# Shaping a minibinder for an HU protein

How does a small protein grip a surface that is both oily and positively charged? Exposed leucines and phenylalanines need shelter from water, while the lysines and arginines beside them need water or an opposite charge. This is the problem posed by our target, an HU family DNA-binding protein from Bacteroidota. Every structure and binding outcome described here comes from computation, and none has been measured.

The target sequence: MNKADLIAAMAAESGLSKVDSKKALDAFLAATTKALKKGERVTLVGFGSFVVGKRGERTGRNPRTGATIKIKAKKVVKFRPSIKL

The starting binder, of 94 residues: SSDDDKKKLMDLAMILLMIAGLIALALKKDNDDDDEIDFEVEMLLDPDDADEIKEDAKKDVKKLEKAVKKHGGSPAAQKLLKGAKAIVKEIEKV

Structure prediction before any mutation:
């Protein structure tokens, strides 16, 4: 299933045109990405949650001094299914 | 353009996470709420690092494959897994 296949399935299930289904999917992707970039959680009850986390943050050591240093973290989105119907 | 490629990559990444949710839903129905469907997938939020996003996508599909195998995946779950693999191929083309 690619994006075009998803749009066609959404149109079939909703009764909307493919044009309107594409607009709805694009709006969902844009709104969700924008919220996550702000650090907000996006929760779809009965489906799951998109949560912002960090990757690559870890403790390293300076080999010259033995001092503890932090290695730079990057933002990630984590998706956890929440299928409690 | 580069900005269009970045937007396409993030859209595909988010669609992959949505498919992960659909797989979890299918597995839950197949197992009649008896099993905890407990996996987590993740994706880098910065489209400027396309190589890391591509690696995340591959790791996510491996997790989804394991989940489908663990829970005795139905034809529906396996069809969704095939869809996830197709999205990863689209991500790799960006």

The binder's first helix lies against hydrophobic side chains of the target, its strand pairs with the target strand around V77 and F79, and its second helix offers acidic groups to the target's R55 and K74. In each round, a script applies mutations to the incumbent, the best binder so far.

## The first helix and the paired strand

What happens with M18V and E52D, which shorten a methionine resting on the target's F28 and a glutamate salt-bridged to its R55 and K74? The pair is predicted to be neutral, and the starting design stays. V18 only grazes the target's F28, F47 and F50, while D52 keeps the bridge to K74 alone. Both positions apparently tolerate a shorter side chain of similar chemistry.

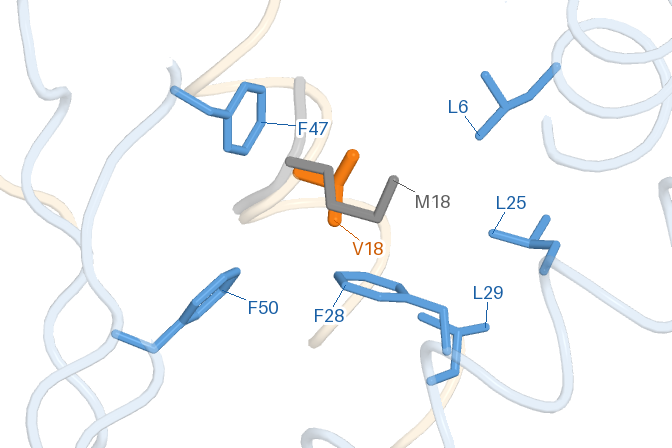
M18V is shown with the old side chain in gray, the new one in orange, and target residues including F28, F47 and F50 in blue. The close-ups each come from a single predicted structure, whose polar contacts are dashed; the text goes by what most predictions agree on, which may be fewer bonds.

Binder D11 pairs with the target's K3, touches its L29 and lies near its like-charged D26, while binder E42 pairs with the target's R55 and leans on K78. How do D11E and E42R fare? The calculation is about indifferent, so neither is kept. E11 retains its charged neighbors but leaves L29, and R42 trades a salt bridge for a positive charge near K78. That bridge seems dispensable, although a new contact between binder A20 and target F79 may compensate.

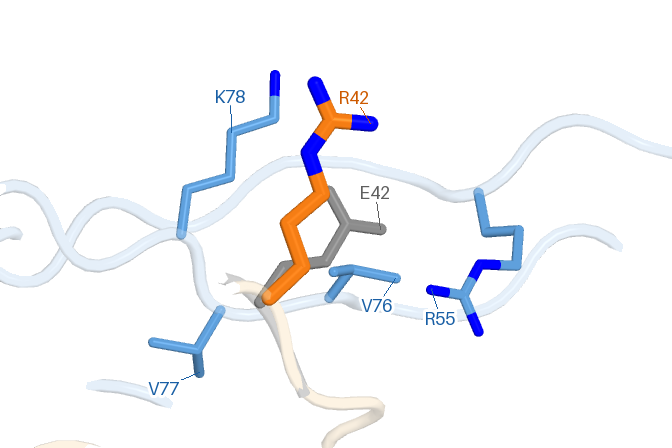
E42R is shown beside the target's R55 and K78.

In the first helix, L17 contacts the target's F50, V77 and F79, L22 its F47, and A24 its P81. What do L17I, L22F and A24T do together? The score hardly moves, and the incumbent remains. I17 meets the target's F50, K78 and F79, and F22 reaches F47 and F79, but T24 has no lasting partner. Binder V41 also loses its backbone hydrogen bond to F79, so added packing may be offset by poorer strand pairing.

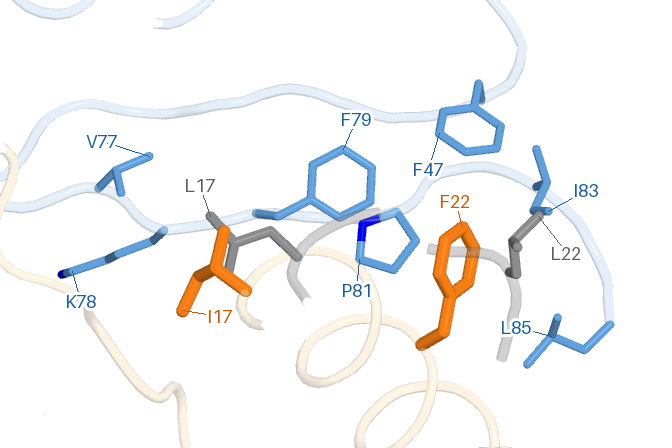
L17I and L22F appear with target residues including F47, V77, K78 and F79.

What about M14A with G21V, when M14 sits among the target's T32, L36 and F50, and G21 just brushes its F47 and F79? This is a large predicted loss, and both are discarded. No reliable bound arrangement emerges, so any explanation is an inference. Alanine could leave a hydrophobic cavity, valine could crowd a spot where glycine lets the helix come close, or both.

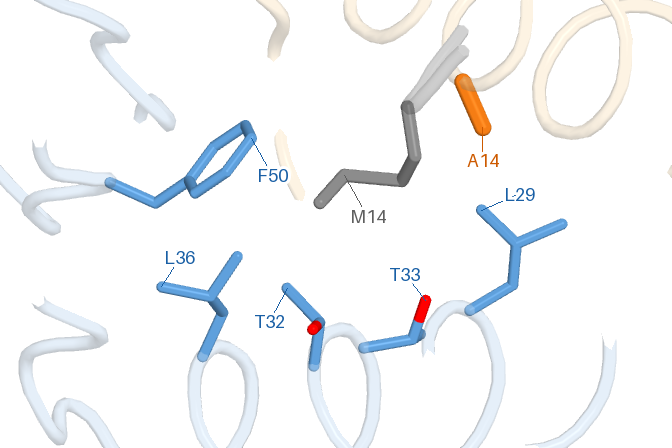
M14A is drawn with the target's L29, T32, T33, L36 and F50.

How does the binder respond to L17Y, at the leucine facing the target's F50, V77 and F79, and L44A, at a strand leucine lying against its K74? The variant is superior by the score and becomes the incumbent. Y17 keeps the leucine's partners and adds a hydrogen bond to the backbone of V77, while A44 only skims the target. Binder M18 also gains the target's L6, and binder A20 its F79. Tyrosine plausibly suits this site because its ring covers hydrophobic surface while its hydroxyl can satisfy a backbone group, though L44A may contribute.

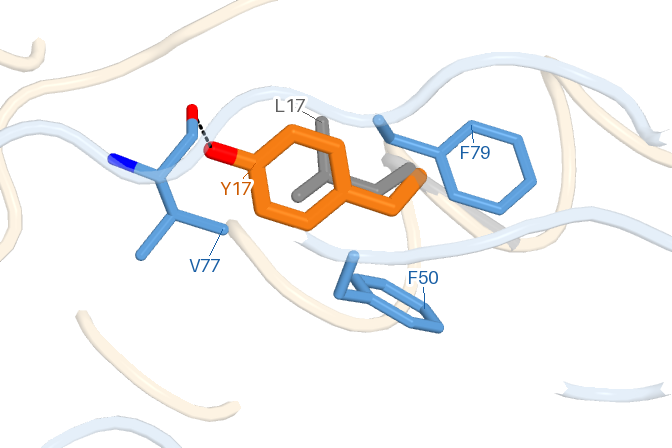
L17Y is shown against the target's F50, V77 and F79.

## The acidic loop and the helical face

In the loop before the binder's strand, I37 has no regular target partner and D38 forms a salt bridge with the target's R80. What follows from I37S and D38Q? They are predicted to be strongly deleterious and are dropped. The binder can no longer be placed with confidence. Glutamine removes the charge that attracts R80, and serine may deprive the loop of internal hydrophobic support, but the round cannot separate these effects.

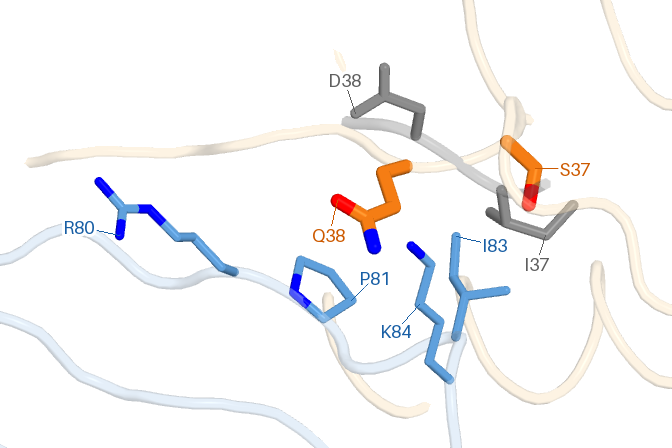
D38Q and I37S are drawn near the target's R80, P81, I83 and K84.

Now take Y17N, which replaces the ring lying on the target's F50, V77 and F79, and I87A, which trims a third-helix residue grazing its M1 and N2. Which way does the prediction go? The calculation heavily disfavors the pair, and the incumbent holds. N17 hydrogen-bonds to the target backbone at V77 and F79 but leaves F50. The binder shifts, and its M18 exchanges the target's L6, L25 and F28 for F50 and F79. Hydrogen bonds seem a poor substitute for hydrophobic bulk here, although I87A may share responsibility.

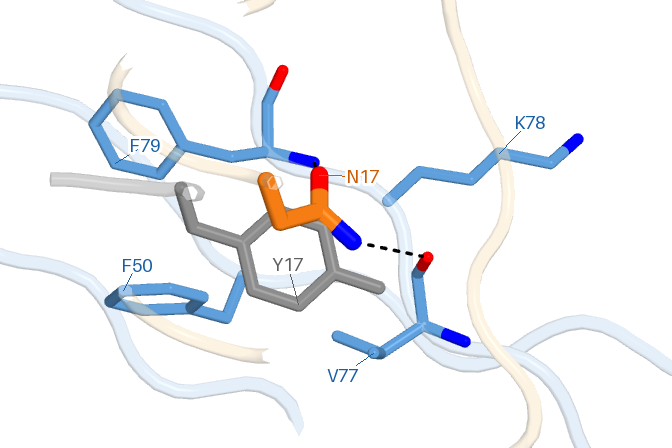
Y17N appears with the target's F50, V77, K78 and F79.

What comes of M10A and K28Q, toward opposite ends of the first helix, where M10 lightly touches the target's T33 and K28 its I83? They are predicted to boost binding, and both are carried forward. A10 makes no persistent contact, while Q28 settles against the target's I83 and L85. Binder K29 also reaches L85, though binder L22 loosens from the target's F47. An uncharged glutamine may sit more comfortably by this hydrophobic tail, and alanine may steady the helix.

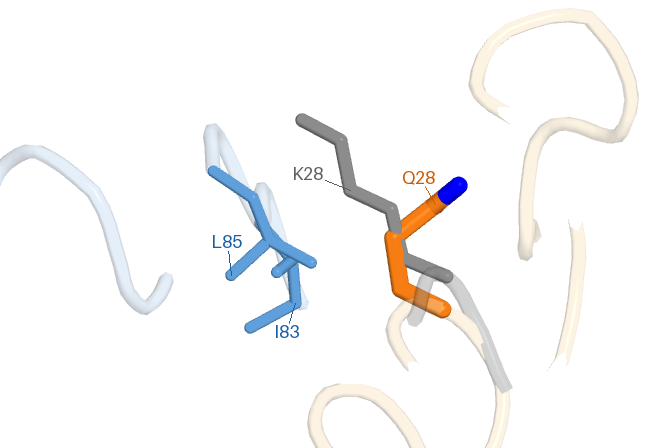
K28Q is shown with the target's I83 and L85.

Binder L22 now grazes the target's M1 and F47, binder L25 rests on its I83, and binder V41 meets its F79 through packing and a backbone hydrogen bond. What is the effect of L22M, L25K and V41I? The result is a predicted gain, and all three join the incumbent. Their own contacts change little and do not explain it: M22 remains peripheral, K25 still lies on I83, and I41 holds F79 as before. The benefit may be indirect, since binder E36 now hydrogen-bonds to the backbone of the target's I83 and touches K84, even as the contacts with L85 disappear.

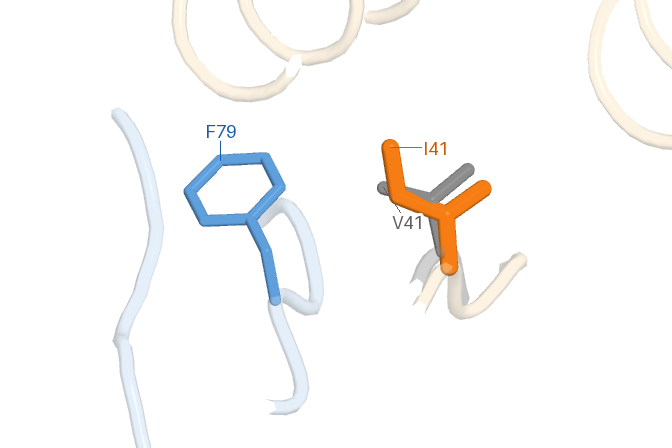
V41I is drawn beside the target's F79.

Suppose Y17L restores leucine where tyrosine covers the target's F50, V77 and F79, and L80Y enlarges a third-helix residue brushing its M1. How does that compare? It is inferior by the score and is set aside. L17 keeps the packing partners but cannot make the hydrogen bond to V77, while Y80 presses on M1. Because the design falls back despite extra packing elsewhere, the missing bond is a reasonable suspect, though position 17 is not changed alone.

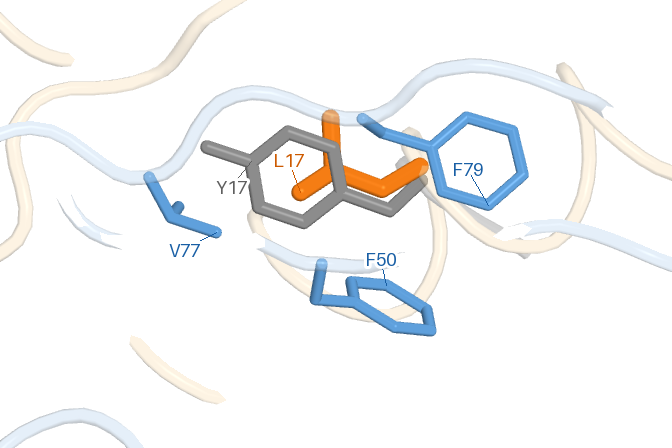
Y17L is shown among the target's F50, V77 and F79.

## The loop beside the target's tail

Binder I19 grazes the target's M1 and binder D35 its K84, while binder E36 lies against its S82 and K84 and bonds to the backbone of I83. Where do I19T, D35A and E36F lead? They are predicted to diminish binding, so none is retained. All three new residues lack stable target contacts, and binder A24 and K25 let go of I83. Losing the hydrogen bond from E36 may release the target's tail, though the other mutations could matter too.

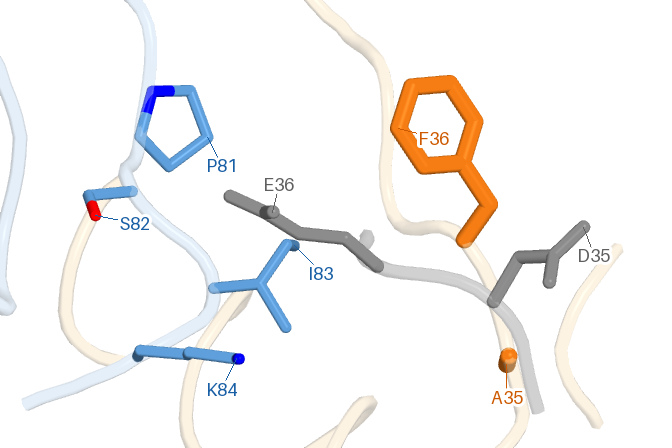
E36F and D35A appear with the target's P81, S82, I83 and K84.

And if E36F, at that same contact with the tail, comes with D38E, which lengthens the acid paired with the target's R80? The calculation disfavors this combination, leaving the incumbent in place. F36 scarcely reaches the target's K84, and E38 loses the salt bridge despite keeping its charge. The loop seems to depend on geometry as well as charge, and a phenyl ring apparently finds little to cover here.

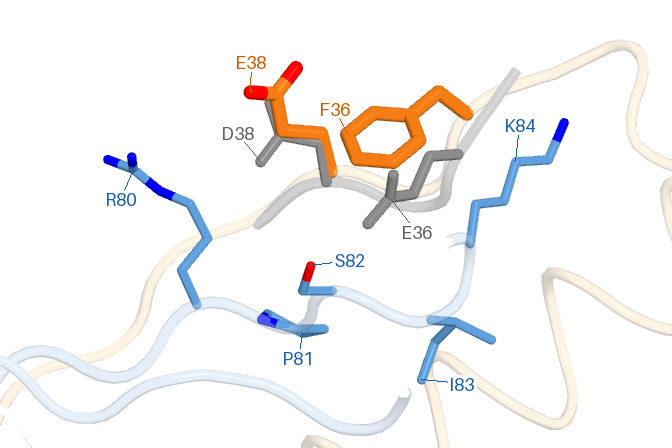
E36F and D38E are shown along the target's R80 to K84.

## The hydrophobic center and the charged flank

Binder M18 nestles against the target's L6, L25 and F28, and binder D35 skims its K84. Binder L45 contacts the target's L36, K75 and V77, with a backbone hydrogen bond to K75. What do M18Q, D35A and L45V bring? A large predicted loss follows, and they are rejected. With no trustworthy model of the complex, we can only infer that a polar amide is costly in the oily patch around position 18, or that valine is too short to fill the leucine's place.

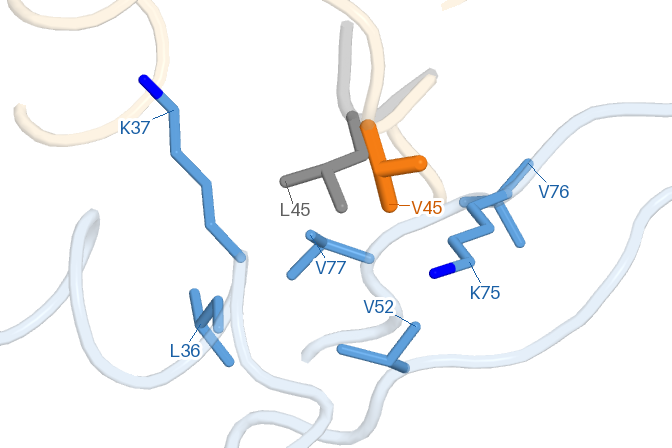
L45V, laid onto the incumbent's pose, is drawn with target residues including L36, K75 and V77.

How do M18V, E52W and G83W fare, given that M18 occupies that same patch, E52 bridges to the target's R55 and K74, and binder G83 just reaches its M1? The set is predicted to be deleterious and is not adopted. V18 keeps only the target's F28, and W52 touches K74 without either salt bridge. W83 gains the target's M1 and L6, including a hydrogen bond to the M1 backbone, but binder E36 loses its bond to the tail. Since M18V is tolerated earlier alongside an acid at 52, the lost charge or the added bulk is the likelier cause.

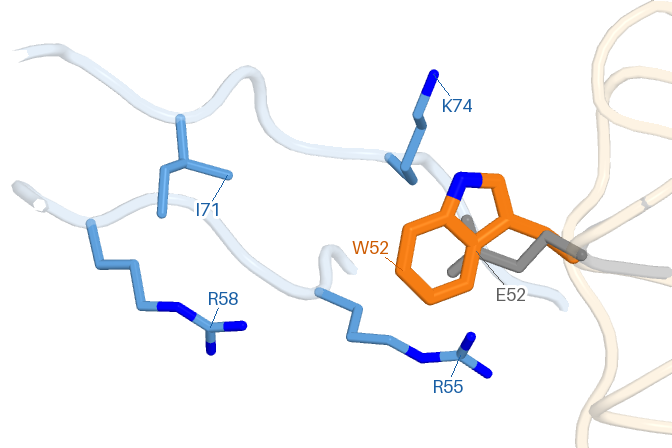
E52W is shown with the target's R55, R58, I71 and K74.

What should we expect from A20L and M43L, where A20 abuts the target's F79 and M43 pairs through its backbone with the target's V77? The variant is far inferior by the score, and the incumbent stands. Its position on the target is uncertain. Leucine may be too large for the space at 20. At 43 it could still make the backbone bond, though its branched shape might disturb nearby packing.

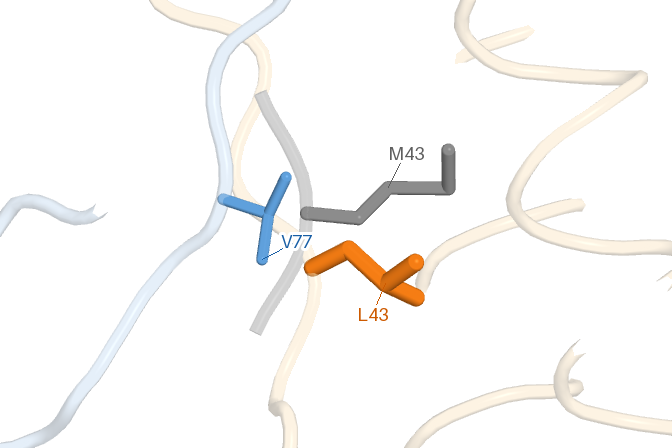
M43L appears next to the target's V77.

Binder Q28 lies on the target's I83, and binder D56 forms a salt bridge with its R55. What happens under Q28A and D56N? They are predicted to diminish binding sharply, and neither is kept. The prediction yields no dependable complex. Alanine probably gives up contact with the tail, and asparagine removes a charge facing R55, so either could be responsible.

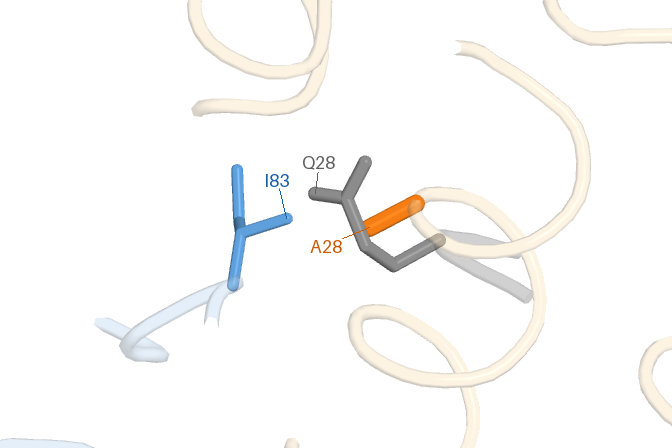
Q28A is drawn with the target's I83.

## The whole interface

The best design overall carries M10A, L17Y, L22M, L25K, K28Q, V41I and L44A. It is far superior to the start by the score, and its interface is predicted with confidence.

Its sequence: SSDDDKKKLADLAMILYMIAGMIAKALQKDNDDDDEIDFEIEMALDPDDADEIKEDAKKDVKKLEKAVKKHGGSPAAQKLLKGAKAIVKEIEKV

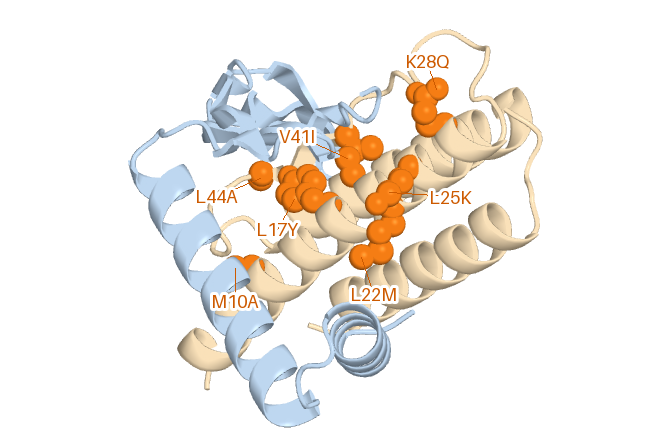
The final complex shows the target in pale blue and the binder in pale orange, with side chains that differ from the start as orange spheres.

Because the mutations come in groups, the preferences of single positions are inferences. The predictions favor a hydrophobic face on the binder's first helix, with M14 against the target's L29, T32 and F50, and M18 against its L6, L25 and F28. At binder position 17 they favor tyrosine, which combines packing with a hydrogen bond to the backbone of the target's V77. Small residues seem to suit binder positions 20 and 21.

Alongside the helix, the favored design pairs the backbones of I41, M43 and L45 with the target's F79, V77 and K75, and holds the target's tail with Q28 and E36. Its acids answer the basic rim: D38 and E40 face the target's R80, while D49, E52 and D56 serve its K74 and R55. The calculation disfavors variants that put small or amide side chains in the hydrophobic center, enlarge binder positions 20 or 21, or remove the acids at 36, 38, 52 or 56, whereas the acid at 42 appears negotiable.